Researcher: A histidine in a His-Pro-Asp loop, the signature of J domains, marks this site on a DnaJ domain-containing protein.

The target is: MADKNYYEILGIKRNATDDEIKEAYRKLARKYHPDWNRDDPNTAEAKMKEINGAYDTLKNKDKRKEYDKTLPKEREPDEHSSEVEKQYKIWFGNL

The starting nanobody is: QVQLVESGGGLVQPGRSLRLSCAASGYDISDNLLAWYRQAPGKQRELVASIYWDGEAYYADSVKGRFTISRDNGKNTVYLQMNSLKPEDTAVYYCNVNFYTYWGQGTQVTVSS

Here is the predicted structure of the unmutated complex.
């Protein structure tokens, strides 16, 4: 599997607020709660440890800032489309 | 360095109460899920209670109505109030952060006549 970044692990966007980070964590902690995962506790533990690692970094503003520097430059929404728009403007001007 | 230190255990008679405390150092627990687990001899460690940063709490069925988890972020401490203790509550009790990540060394609770 390709490695998920911490935002993907929590199921949130890179621009998530502190409250969104906390609520995403709570939702996942409920999902992997020990009492609801008695049939496969090792999988739940592994998942929850991954989630805890992501949360410990993203909940801390300084750690989050340093972590974000390690990510690939996020492609702007429609960055590919933006390049197409730039080329269109070159050929046809400002329509 | 993260340390969790439990206290408040002891030997008590059935029907009595104990209050466990867990002081954290090297880690601010304010935005974390906190929990108490217990392990009786020869048994698997089990979740007893957990509490979120806003006070939302969960309890195992075996302790509902008898145990209360609470937190004091100003003291970086989590508590377990244990009322109406039964012999079946005899175990080492462990403080925990984030279900699986940080553990205390445990405090013994023995409920016996």

Modeller: Numbering is sequential along each chain, with no antibody scheme. Every structure and binding effect here is predicted rather than measured. Each mutant changes the binder and is compared with the incumbent, the best design so far.

Researcher: Binder Tyr58, in CDR2, lies against target His33 and Asp35 and hydrogen-bonds to the aspartate. Does Y58H hurt binding?

Modeller: Yes, it hurts predicted binding. Histidine makes no steady contact, and binder Tyr52 leaves target Ala29. The smaller ring probably cannot reach the loop.

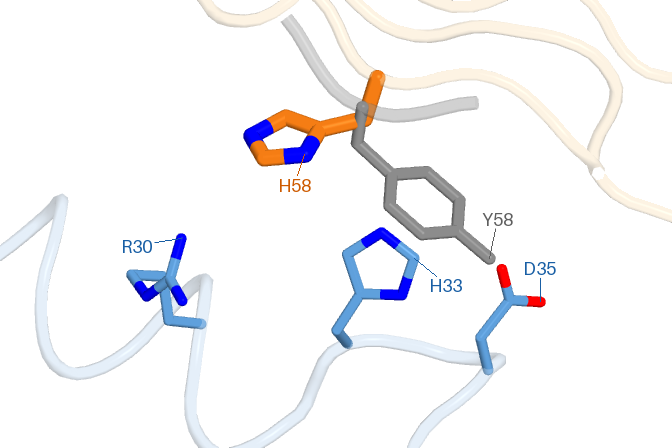
Y58H near target Arg30, His33 and Asp35, with the old side chain gray, the new one orange and target residues blue. In every panel, a dashed line is a polar contact in that particular model; the discussion ignores those that don't recur across predictions.

Researcher: Binder Trp53, in CDR2, rests on target Lys22, Tyr25 and Arg26. Does W53F retain less affinity than the incumbent?

Modeller: Yes, far less in the prediction. Phenylalanine keeps only Lys22, and binder Tyr58 loses the loop. Tryptophan's broad double ring seems necessary to span this stretch of helix.

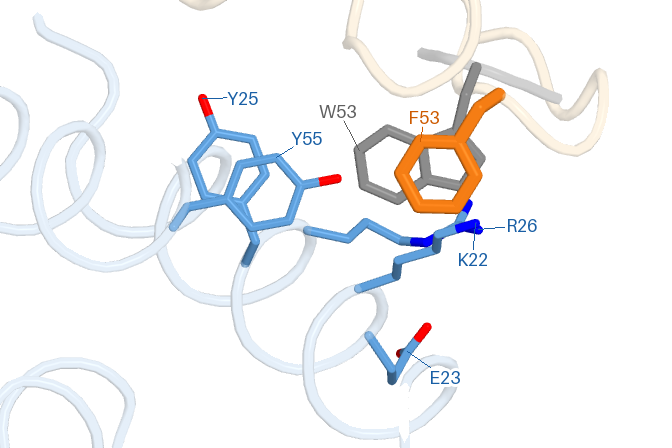
W53F with target Lys22, Tyr25 and Arg26.

Researcher: Back at binder Tyr58, against target His33 and Asp35, which way does Y58E move binding?

Modeller: Downward: predicted binding deteriorates. Glutamate hydrogen-bonds to His33, but the ring's packing is gone and binder Tyr52 loses target Ala29. A negative charge near Asp35 may also be unwelcome.

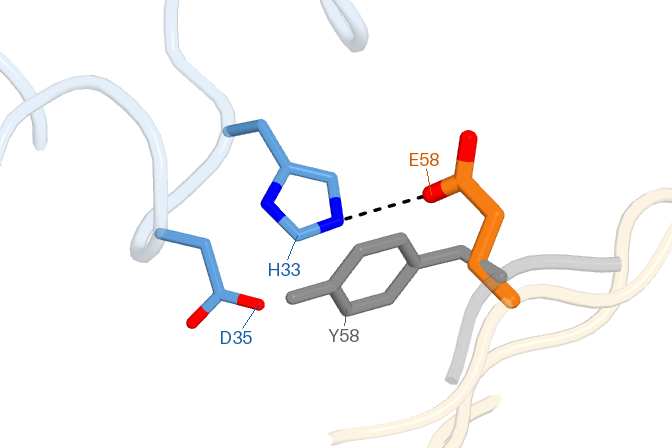
Y58E with target His33 and Asp35.

Researcher: Binder Tyr100, in CDR3, packs against target Glu45, Met48 and Lys49. Does Y100H hurt?

Modeller: Yes, badly, in the model. The mutant has no reliable placement, so its contacts are unknown. A smaller, more polar ring may cover those long side chains poorly.

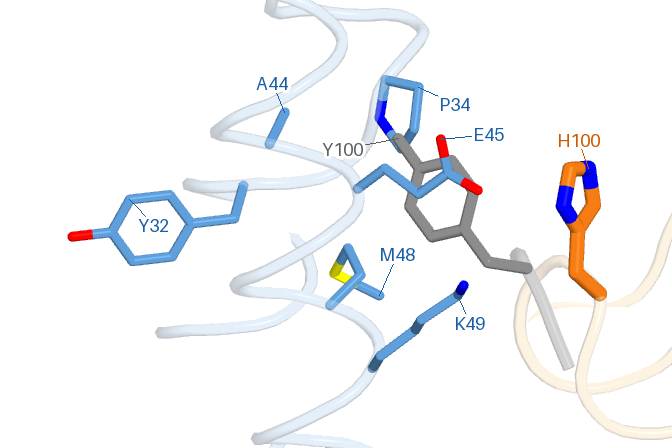
Y100H with target Glu45, Met48 and Lys49.

Researcher: Binder Asn32, in CDR1, hydrogen-bonds to target Lys59. Does N32G retain less affinity?

Modeller: Yes, much less is predicted. Glycine has no lasting contact. The bonds from binder Tyr27 to target Asp56 and from binder Asp31 to target Tyr55 also vanish, suggesting that glycine loosens CDR1.

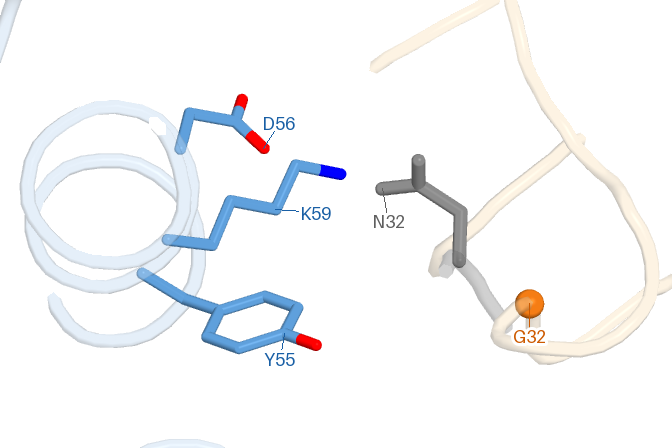
N32G with target Tyr55, Asp56 and Lys59.

Researcher: Binder Asn98, in CDR3, hydrogen-bonds to target Tyr25 and meets target Asn52 through packing and a backbone hydrogen bond. Which way does N98Q go?

Modeller: Upward: predicted binding improves, making this the incumbent. Glutamine keeps the Asn52 contacts and trades the Tyr25 bond for one to target Asp56. Its extra methylene probably brings the amide within reach of that charged partner.

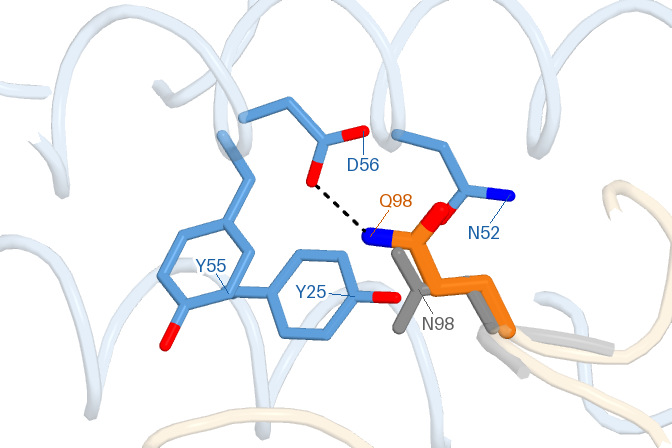
N98Q with target Tyr25, Asn52 and Asp56.

Researcher: Binder Asp31, in CDR1, packs and forms a salt bridge with target Lys22, and makes a backbone hydrogen bond with target Tyr55. Does D31L hurt?

Modeller: Yes, the predicted loss is large, and no dependable pose emerges. Leucine offers the lysine's charged tip no polar partner, which may explain it.

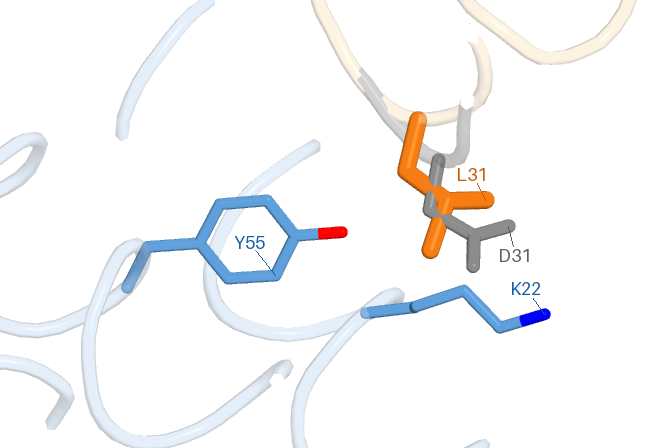
D31L with target Lys22 and Tyr55.

Researcher: In the incumbent, binder Tyr58 touches target His33 and bonds to Asp35. Does Y58R retain less affinity?

Modeller: Yes, far less, by prediction. Arginine settles on target Trp36 without pairing with Asp35. Binder Tyr52 slides from target Arg26 and Ala29 to Arg30, and new polar contacts elsewhere do not compensate. A flexible chain apparently cannot hold the ring's place.

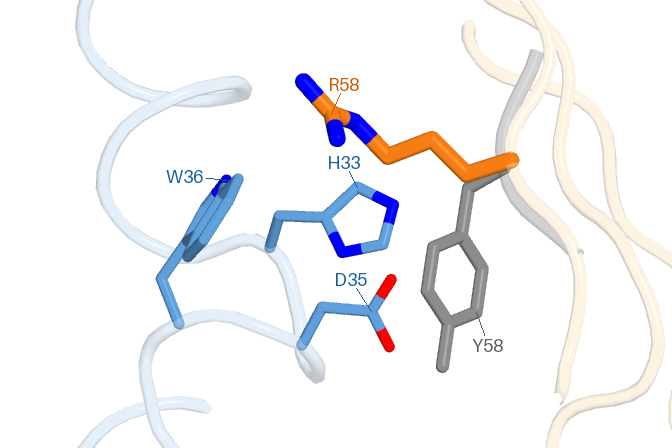
Y58R with target His33, Asp35 and Trp36, the old binder laid onto the new pose.

Researcher: Binder Thr101, in CDR3, hydrogen-bonds to target Asn52. Which way does T101M move binding?

Modeller: Neither way appreciably, in the prediction, so the incumbent stays. Methionine only grazes target Asn52 and Asp56. Binder Gln98 loses Asp56 but gains a bond to Asn52 and packing on target Tyr55, which may offset the losses.

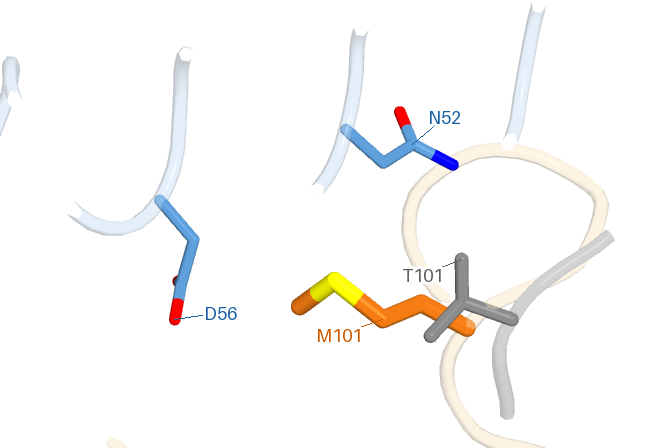
T101M with target Asn52 and Asp56.

Researcher: Binder Glu56, in CDR2, lies along target Arg26 and forms salt bridges with it and Arg30. Does E56S hurt?

Modeller: Yes, predicted binding falls sharply. Serine just brushes Arg30, and binder Tyr52 loses target Ala29. Serine presumably lacks both the reach and the charge these arginines favor.

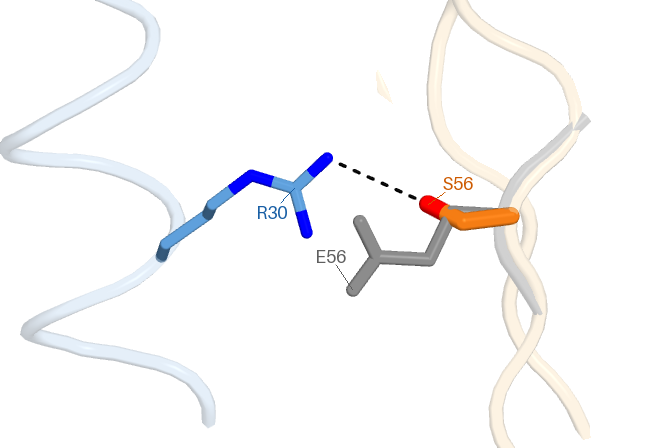
E56S with target Arg30, the old binder laid onto the new pose.

Researcher: Binder Phe99, in CDR3, sits against target His33 and Pro34. Does F99N retain less affinity?

Modeller: Yes, much less is expected. Asparagine contacts target Met48 and Asn52 instead, while binder framework residue Leu47 loses Pro34. A small amide seems a poor substitute for an aromatic face against the histidine and proline rings.

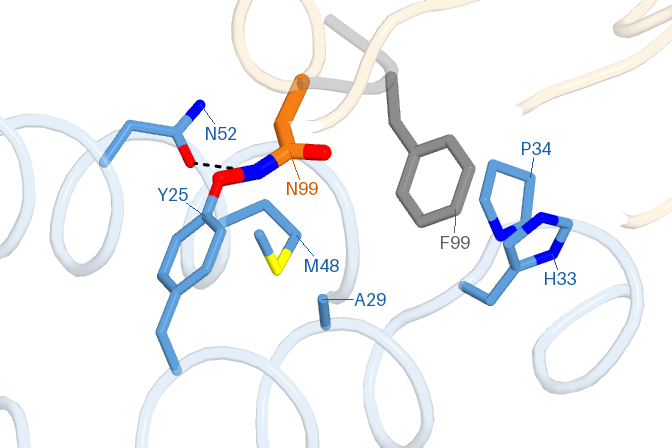
F99N with target His33, Pro34, Met48 and Asn52.

Researcher: Binder Asp54, in CDR2, forms a salt bridge with target Arg26. Which way does D54W go?

Modeller: Steeply downward in the model, with no trustworthy pose. Tryptophan removes the charge and adds bulk, and either could be responsible.

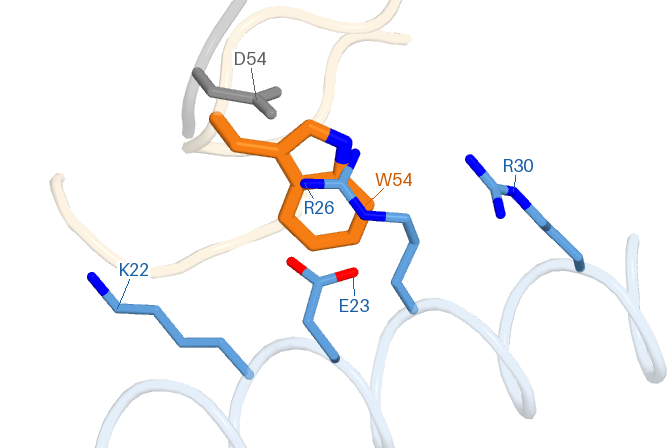
D54W with target Lys22, Glu23, Arg26 and Arg30, the mutant laid onto the earlier design's pose.

Researcher: Binder Gln98 engages target Asn52 and hydrogen-bonds to Asp56. Does Q98G hurt?

Modeller: Yes, it greatly hurts predicted binding. Only the backbone bond to Asn52 survives here. Binder Tyr52 and Asp54 also lose target Arg26, and binder Trp53 loses target Lys22, so the glutamine may help position the whole binder.

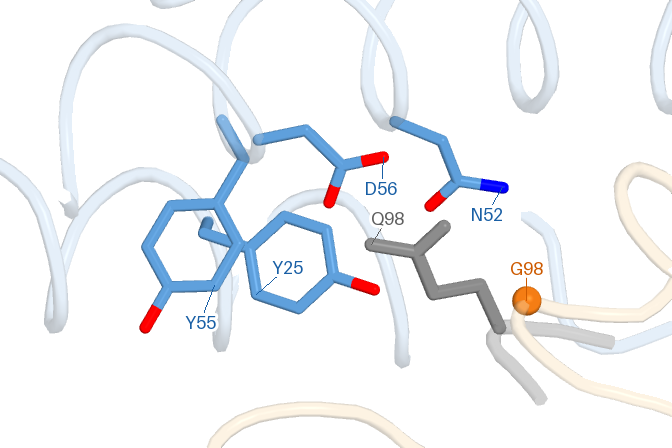
Q98G with target Tyr25, Asn52 and Asp56.

Researcher: Take binder Tyr58, with its hold on target His33 and Asp35. Does Y58V retain less affinity?

Modeller: Yes, far less in the prediction. Valine scarcely reaches His33 and cannot bond to Asp35. As with the other substitutions here, binder Tyr52 loses target Ala29, suggesting that tyrosine's ring and hydroxyl steady CDR2.

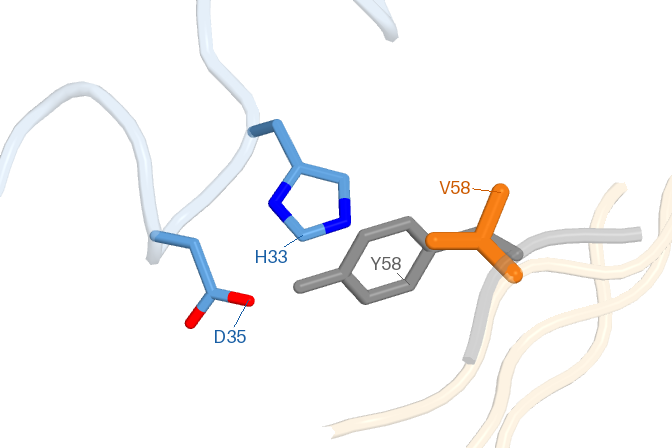
Y58V with target His33 and Asp35.

Researcher: Binder Leu33, in CDR1, rests on target Tyr25. Which way does L33F move binding?

Modeller: Downward, by a wide predicted margin. Phenylalanine meets target His33 instead, and binder Tyr52 shifts from target Arg26 and Ala29 to Arg30 and His33. The ring is probably too large, pushing CDR2 along the helix.

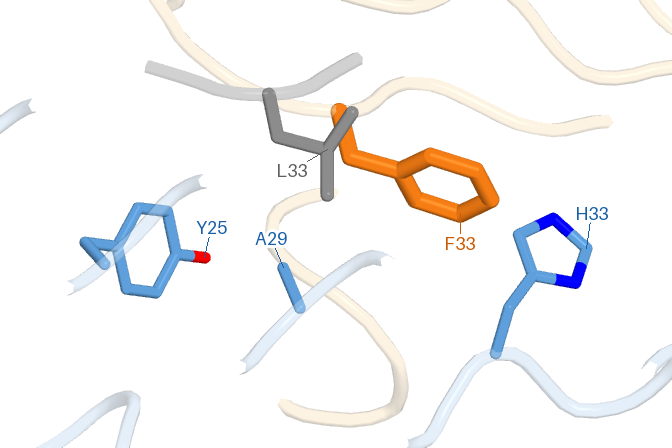
L33F with target Tyr25, Ala29 and His33.

Researcher: Binder Tyr52, in CDR2, covers target Arg26 and Ala29. Does Y52G hurt?

Modeller: Yes, severely in the model, and the mutant cannot be placed with confidence. Removing the ring probably leaves a gap over the small alanine.

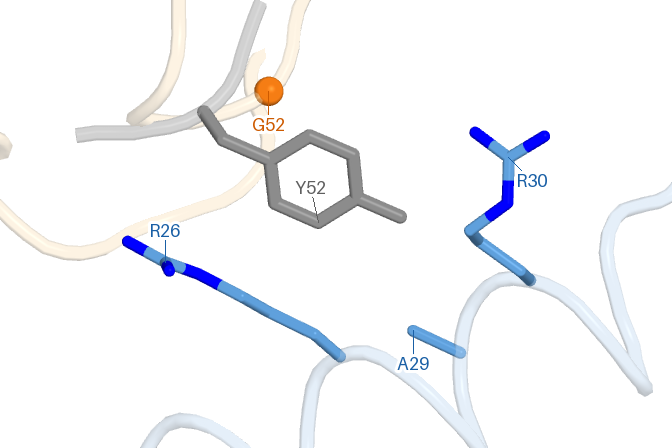
Y52G with target Arg26, Ala29 and Arg30.

Researcher: With that same tyrosine on target Arg26 and Ala29, does Y52R retain less affinity?

Modeller: Yes, much less is predicted, again without a reliable pose. Length alone apparently cannot replace the ring, and a positive charge near target Arg26 and Arg30 is likely to be repelled.

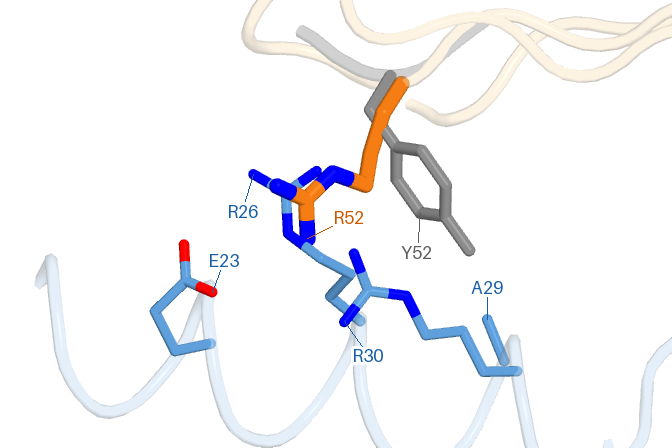
Y52R with target Arg26, Ala29 and Arg30, the mutant laid onto the earlier design's pose.

Researcher: Binder Tyr27, in CDR1, hydrogen-bonds to target Asp56. Which way does Y27E go?

Modeller: Upward: predicted binding improves, and this becomes the incumbent. Glutamate only skims target Lys63, while binder Gln98 gains a hydrogen bond to target Asn52 and binder Tyr100 gains one to the backbone of target Tyr32. Attraction to nearby lysines may help, but the glutamate's own contact hardly explains the gain.

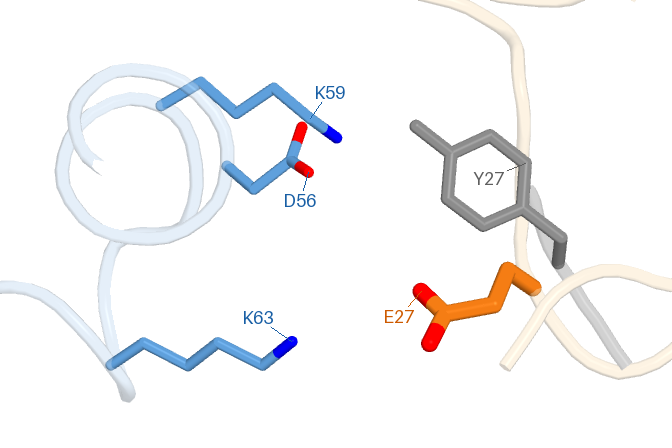
Y27E with target Asp56, Lys59 and Lys63.

Researcher: Binder Asp31 still has its packing and salt bridge with target Lys22 and its backbone bond with Tyr55. Does D31N hurt?

Modeller: No, predicted binding is essentially unchanged, and the incumbent stays. Asparagine keeps the packing and backbone bond and hydrogen-bonds to Lys22. Elsewhere, binder Glu27 gains a salt bridge to target Lys63, and binder Phe99 loses target Ala29. Given the leucine result, polarity seems to matter more here than charge.

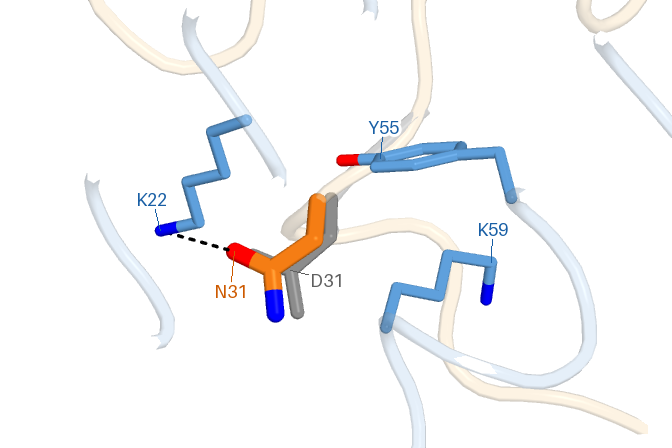
D31N with target Lys22, Tyr55 and Lys59.

Researcher: Which design is best overall?

Modeller: The one carrying Y27E+N98Q. It is predicted to bind far better than the starting nanobody, with a confidently modelled interface.

Its sequence is: QVQLVESGGGLVQPGRSLRLSCAASGEDISDNLLAWYRQAPGKQRELVASIYWDGEAYYADSVKGRFTISRDNGKNTVYLQMNSLKPEDTAVYYCNVQFYTYWGQGTQVTVSS

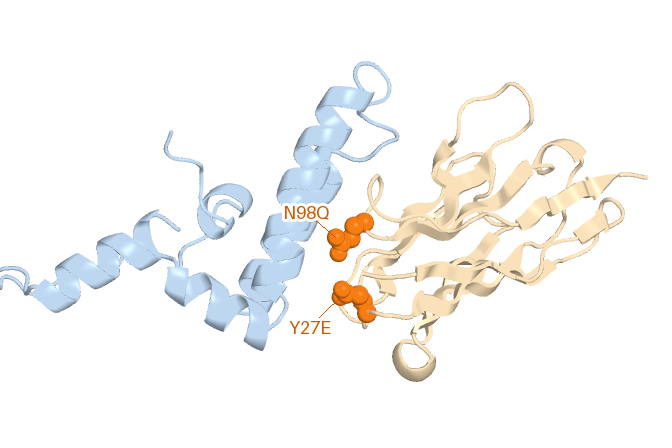
The final complex, with the target pale blue, the binder pale orange and the Y27E+N98Q side chains as orange spheres.

Researcher: What does this target want from a binder?

Modeller: The predictions favor aromatic cover bordered by polar partners. Binder Tyr52 and Trp53 cover the target helix from Lys22 to Ala29, with Leu33 fitting against target Tyr25. Binder Tyr58 and Phe99 hold the His-Pro-Asp loop, and Tyr100 lies on target Glu45 and Met48.

They also favor acids at binder positions 54 and 56, facing target Arg26 and Arg30, and aspartate or asparagine at 31, facing target Lys22. Binder position 32 suits asparagine, 98 suits glutamine reaching target Asn52 and Asp56, and 27 prefers glutamate to tyrosine. Position 101 accepts threonine or methionine.

They disfavor shrinking those aromatics or swapping them for charged residues, adding bulk at binder positions 33 or 54, and putting leucine at 31, serine at 56 or glycine at 32 or 98.